# Varying an antibody against the enamine deaminase RidA

The target was the enamine deaminase RidA from an unclassified Arthrobacter, and the binder was an antibody Fv. All structures and outcomes here were computed from models of the interface, not measured.

Target sequence: MKRKLEAATVGPFSAGIISDGICYLSAQGGLDPMTGDVVPGGIRAETRQAMENIAAILASGGMTLDDVLTVTCYLTDISEWPAMNEEYASHFGADQILPARTAVAVAALPLNLRIEIAATARAPR

Starting design: VH: EVQLVESGGGLVQPGGSLRLSCAASGFSFSVFGIHWVRQAPGKGLEWVASIDVYSGRTSYADSVKGRFTISADTSKNTAYLQMNSLRAEDTAVYYCARINFSGGVTGGGGAGFAYWGQGTLVTVSS VL: DIQMTQSPSSLSASVGDRVTITCRASQSVDNGVAWYQQKPGKAPKLLIYSASNLQSGVPSRFSGSRSGTDFTLTISSLQPEDFATYYCQQRYGYTRTFGQGTKVEIK

Numbering runs sequentially along each chain. At the start, heavy-chain CDR-H1 and CDR-H2 lay against the target helix bearing A55, A56 and I57, while CDR-H3 reached target T9, V10, Q28 and E116. Both chains held the target loop from D32 to D37, with salt bridges from heavy-chain R57 to D32 and light-chain R91 to D37.

## Variant 1

The heavy-chain changes were F to L at position 32, R to A at 98 and N to F at 100. F32 had rested on target A8, which the other two only grazed. Predicted binding was sharply reduced. The model could not place the antibody reliably, leaving no contacts to explain why.

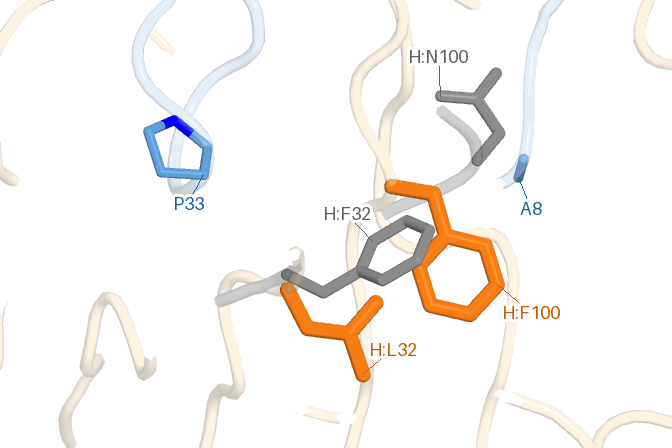
Heavy-chain N to F at 100 and F to L at 32, overlaid on the earlier pose near target A8 and P33, with old side chains gray, new ones orange and target residues blue. Throughout, dashed lines are the polar contacts of just the one model drawn; only those that persist from model to model count as bonds in the text.

## Variant 2

Heavy-chain Y to D at position 54 replaced a ring lying against target A55 and A56. The variant scored far below the running best and had no dependable pose. A carboxylate probably suits these nonpolar alanines poorly, especially near acidic target E52.

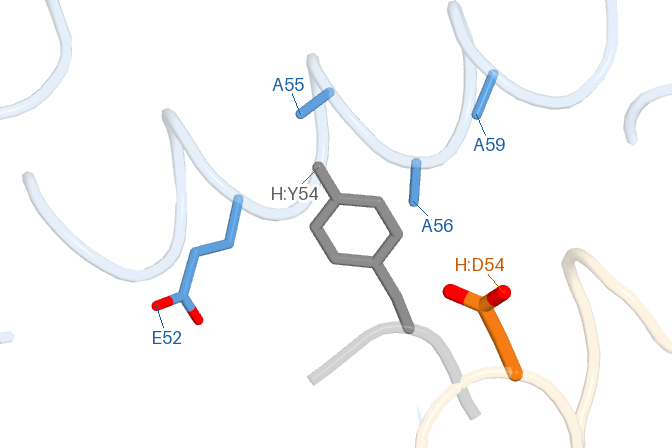
Heavy-chain Y to D at 54, with target E52, A55, A56 and A59.

## Variant 3

Heavy-chain G to S at position 33 and Y to V at 54 came with light-chain R to L at 91. The old residues had supplied, respectively, a backbone hydrogen bond to target P33, packing against A55 and A56, and the salt bridge to D37. By the model, this variant was much less likely to bind. Its placement was uncertain, and any of the changes could have been responsible.

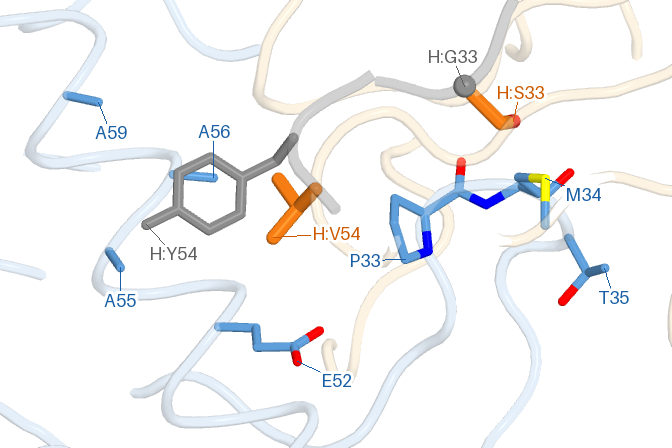
Heavy-chain Y to V at 54 and G to S at 33, overlaid on the earlier pose near target P33, A55 and A56.

## Variant 4

The heavy chain took G to Y at position 26, R to Y at 98 and A to S at 111. G26 and R98 had brushed target E6 and A8, respectively, and A111 had shared a backbone hydrogen bond with T35. The result was far inferior by the score. No trustworthy pose emerged to show the cause.

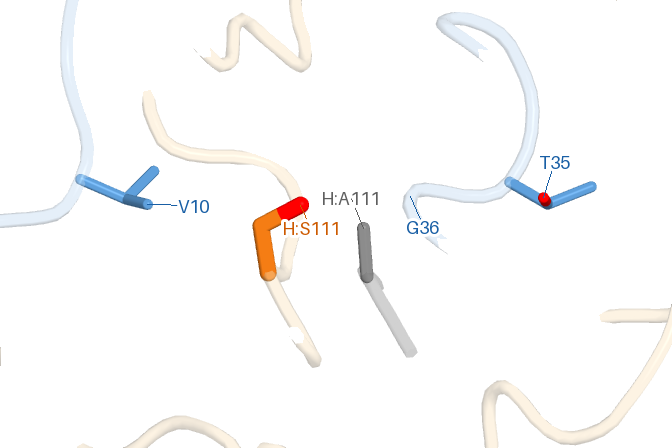
Heavy-chain A to S at 111, with target V10, T35 and G36.

## Variant 5

Light-chain G to K at position 32 added a side chain where there had been no lasting target contact. Predicted binding improved, and this became the running best. K32 lay against target D37 and formed a salt bridge, probably helping by adding positive charge beside that acid. Light-chain R91 also gained a hydrogen bond to the target T35 backbone, while heavy-chain T106 left V10.

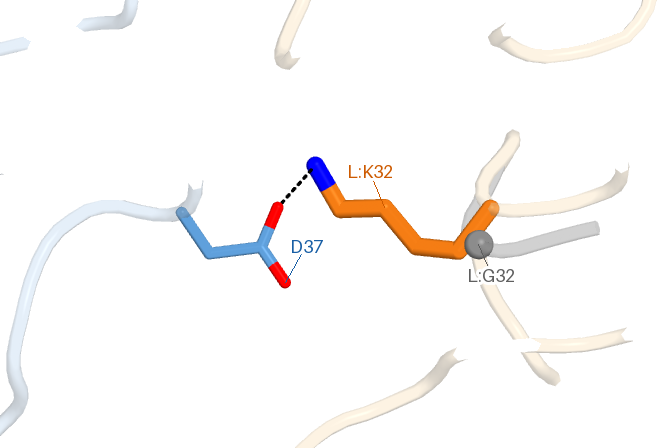
Light-chain G to K at 32, with target D37.

## Variant 6

Heavy-chain F to Y at position 101 and V to Q at 105 were combined with light-chain K to S at 32. Both heavy-chain residues had touched target T9 and V10, and K32 had paired with D37. The set was predicted to diminish binding greatly, and the pose was unresolved. Removing the lysine's charge plausibly contributed, but was not tested alone.

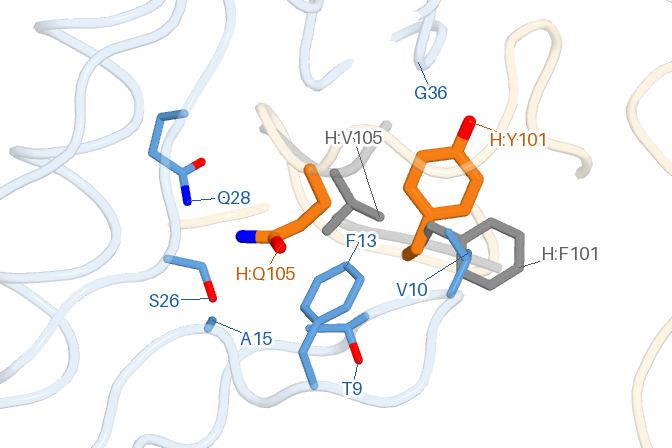
Heavy-chain V to Q at 105 and F to Y at 101, with target T9, V10, F13 and Q28.

## Variant 7

The heavy-chain changes were V to I at position 31, R to K at 57 and R to M at 98. V31 had contacted target A56 and I57, R57 had paired with D32 and touched M34, and R98 had skimmed A8. This variant scored below the running best. I31 additionally reached A7, and M98 made no consistent contact. K57 kept M34 but lost the salt bridge, which may have mattered, as may lost hydrogen bonds to the target E6, P33 and M34 backbones.

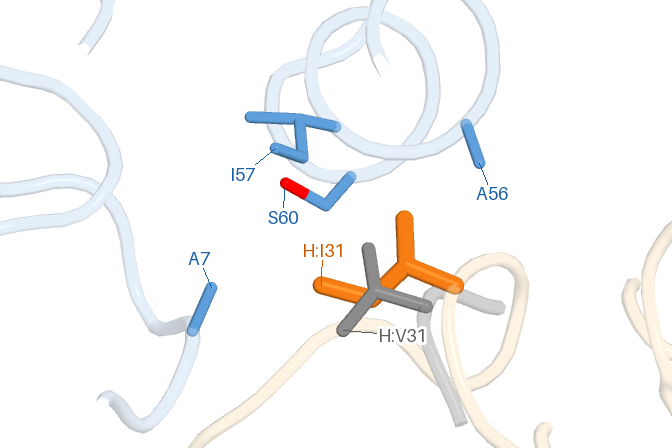
Heavy-chain V to I at 31, with target A7, A56, I57 and S60.

## Variant 8

The heavy chain received S to T at position 28, Y to D at 54 and G to A at 104. S28 had hydrogen-bonded to the target E6 backbone, Y54 had covered A55 and A56, and G104 had lightly touched Q28 and its surroundings. Predicted binding fell steeply, with no credible pose. D54 alone had done likewise, so the other changes could not be judged.

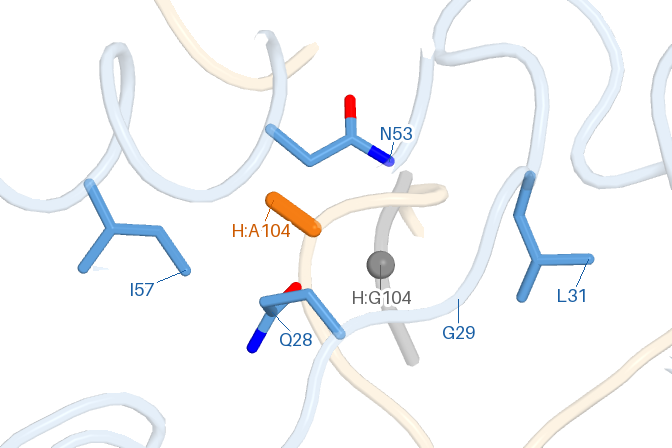
Heavy-chain G to A at 104, with target Q28, G29, L31 and N53.

## Variant 9

The heavy-chain changes were V to A at position 31, G to L at 103 and T to S at 106. V31 had met target A56 and I57, G103 had grazed L31 and N53, and T106 had touched P110. The variant was superior by the score and became the running best.

A31 kept the helix contacts, and S106 met target F13. L103 nestled against target A15 and I57, its backbone hydrogen-bonding to Q28, while heavy-chain F101 shifted from T9 and V10 toward L31 and P33. Filling a nonpolar space with leucine was a plausible gain, though no change was isolated.

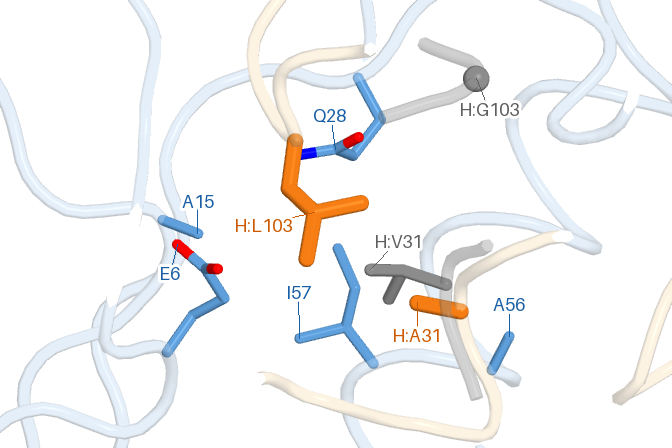
Heavy-chain G to L at 103 and V to A at 31, with the old binder overlaid on the new pose near target A15, Q28, A56 and I57.

## Variant 10

The heavy chain took S to G at position 28, I to L at 99 and S to D at 106. S28 had hydrogen-bonded to target S60, I99 had touched T35, and S106 had touched F13. Predicted binding was essentially unchanged, so the running best stayed. G28 made a backbone hydrogen bond with target E6, L99 retained T35, and D106 had no stable partner. Either these positions were tolerant or the effects offset each other.

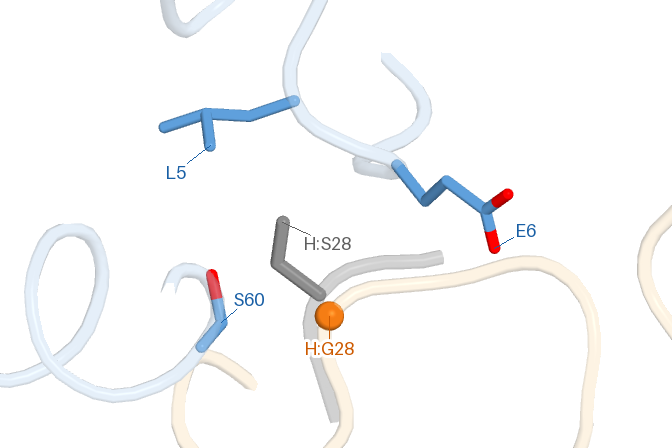
Heavy-chain S to G at 28, with target L5, E6 and S60.

## Variant 11

The heavy-chain changes were D to N at position 52, F to Y at 101 and V to T at 105. D52 had touched target P33 and M34, close to the like charge of D32. F101 had contacted L31, P33 and G36, and V105 had contacted Q28, P110, L113 and E116. The model rated this variant more likely to bind, making it the running best.

N52 hydrogen-bonded to target D32, and Y101 kept L31 and P33. T105 hydrogen-bonded to E116 and, backbone to backbone, to A27. Relieving repulsion and giving target acids neutral donors probably helped, although the credit could not be divided.

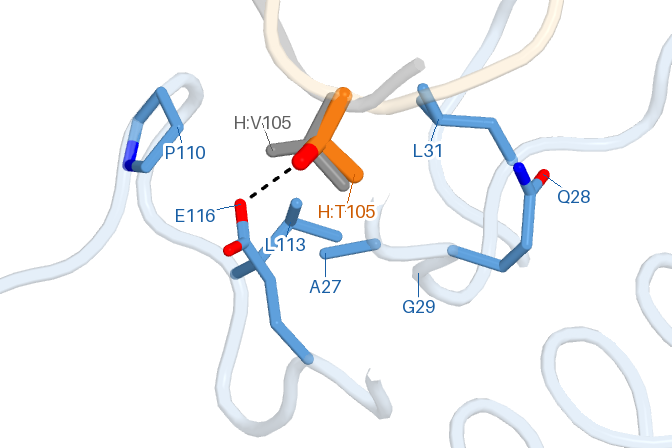
Heavy-chain V to T at 105, with target A27, Q28, L113 and E116.

## Variant 12

Heavy-chain N to Y at position 52 replaced the amide that bonded to target D32 and touched M34. Predicted binding was reduced. Y52 contacted target P33, M34 and E52 but lost the D32 bond, and heavy-chain H35 and R57 lost hydrogen bonds to M34 and Q49. The ring seemed too bulky for this polar network.

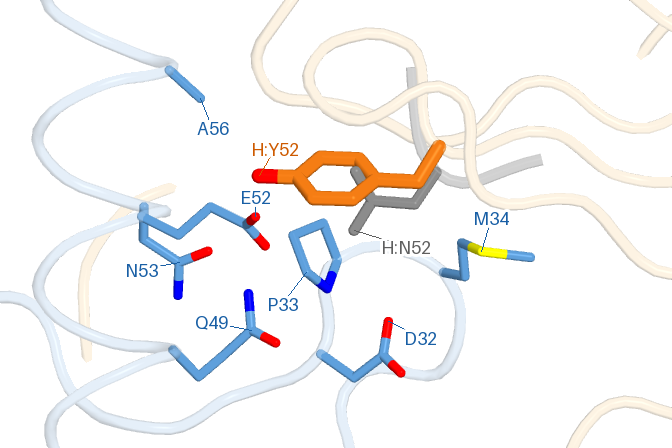
Heavy-chain N to Y at 52, with target D32, P33, M34 and E52.

## Variant 13

The heavy chain received N to K at position 100, Y to N at 101 and L to Y at 103. N100 had brushed target V10, Y101 had covered L31 and P33, and L103 had met E6, A15 and I57. The variant scored far below the running best. K100 only grazed A8, N101 moved to T9 and V10, and Y103 lay against P33, N53 and I57 with a backbone bond to V10. CDR-H3 had apparently rearranged, giving up its nonpolar fit at L31 and A15.

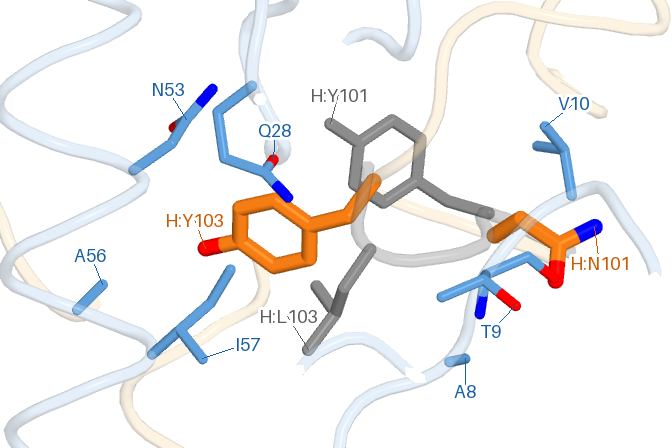
Heavy-chain L to Y at 103 and Y to N at 101, with target T9, V10, N53 and I57.

## Variant 14

Heavy-chain Y to D at position 101 removed the ring from target L31 and P33. This was predicted to diminish binding severely. D101 touched target A8 instead, suggesting that a short, charged side chain could not replace an aromatic ring on that nonpolar patch.

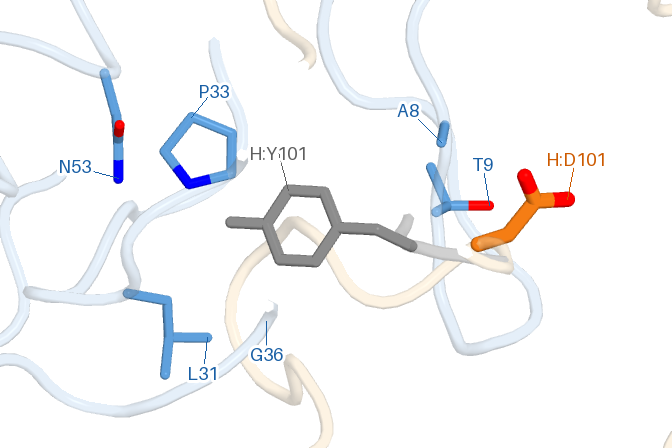
Heavy-chain Y to D at 101, with target A8, L31 and P33.

## Variant 15

Heavy-chain Y to K at position 101 and G to I at 110 accompanied light-chain Y to I at 94. Y101 had covered target L31 and P33, G110 had skimmed G36, and Y94 had rested on M34 and T35. The combination was far inferior by the score. K101 kept only P33, I110 met V10, and I94 lost regular contact. Stripping both rings from this target loop was a likely cause.

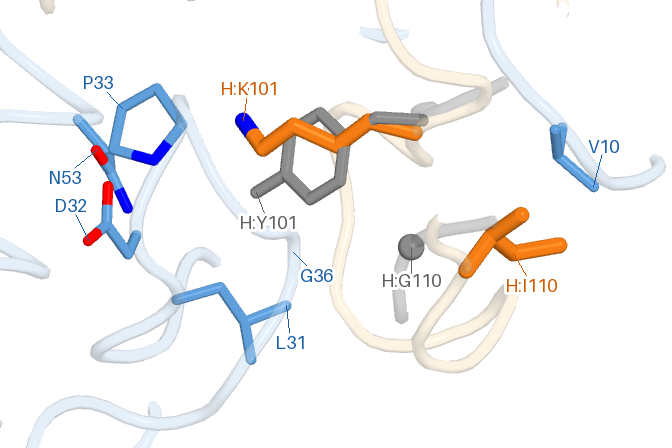
Heavy-chain Y to K at 101 and G to I at 110, with target V10, L31, P33 and G36.

## Variant 16

Heavy-chain L to Y at position 103 altered the residue lying against target E6, A15 and I57. By the model, the variant was less likely to bind. Y103 kept I57 but traded E6 and A15 for Q28 and N53, and heavy-chain A31 left A56. Tyrosine probably fitted this space less well than leucine. The drop was smaller than in variant 13, implicating the changes at 100 or 101 there too.

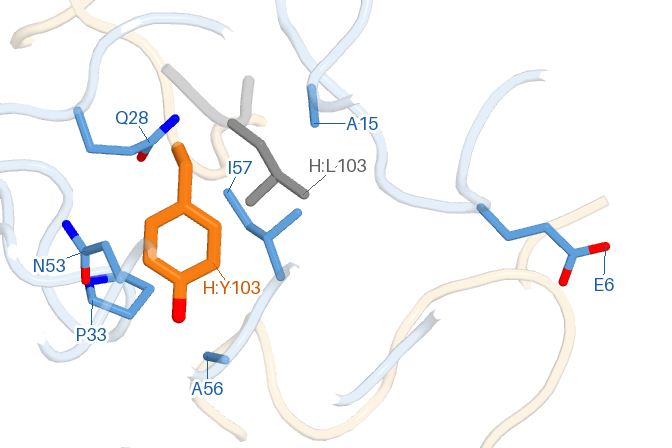
Heavy-chain L to Y at 103, with target A15, Q28, N53 and I57.

## What the predictions favored

Variant 11 was the best overall, carrying the changes from variants 5, 9 and 11. It scored far above the start and had a confidently modelled interface.

Final design: VH: EVQLVESGGGLVQPGGSLRLSCAASGFSFSAFGIHWVRQAPGKGLEWVASINVYSGRTSYADSVKGRFTISADTSKNTAYLQMNSLRAEDTAVYYCARINYSLGTSGGGGAGFAYWGQGTLVTVSS VL: DIQMTQSPSSLSASVGDRVTITCRASQSVDNKVAWYQQKPGKAPKLLIYSASNLQSGVPSRFSGSRSGTDFTLTISSLQPEDFATYYCQQRYGYTRTFGQGTKVEIK

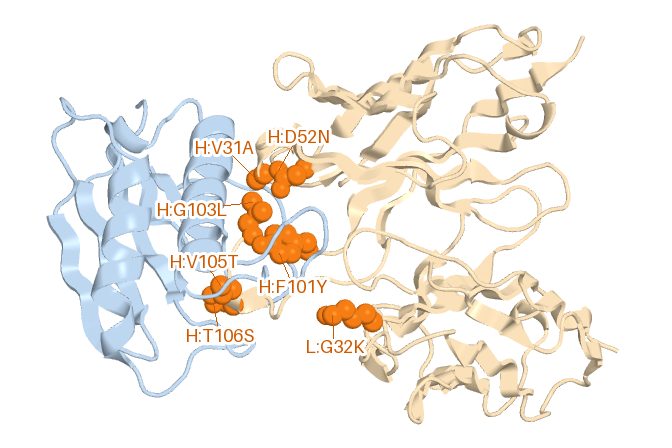
The final complex, with the target pale blue, the binder pale orange and side chains differing from the start as orange spheres.

The predictions favored nonpolar cover at three places: heavy-chain Y54 on target A55 and A56, an aromatic ring at heavy-chain 101 on L31 and P33, and heavy-chain L103 against A15 and I57. Light-chain Y94 added cover on M34 and T35.

Target acids were best met by positive charges or compact hydrogen-bond donors: light-chain K32 and R91 at D37, heavy-chain R57 and N52 at D32, and heavy-chain T105 at E116. Of these, only K32 was introduced alone.

Single changes argued against aspartate at heavy-chain 54 or 101 and tyrosine at heavy-chain 52 or 103. Combined changes suggested, less firmly, keeping heavy-chain R57 and avoiding asparagine or lysine at 101.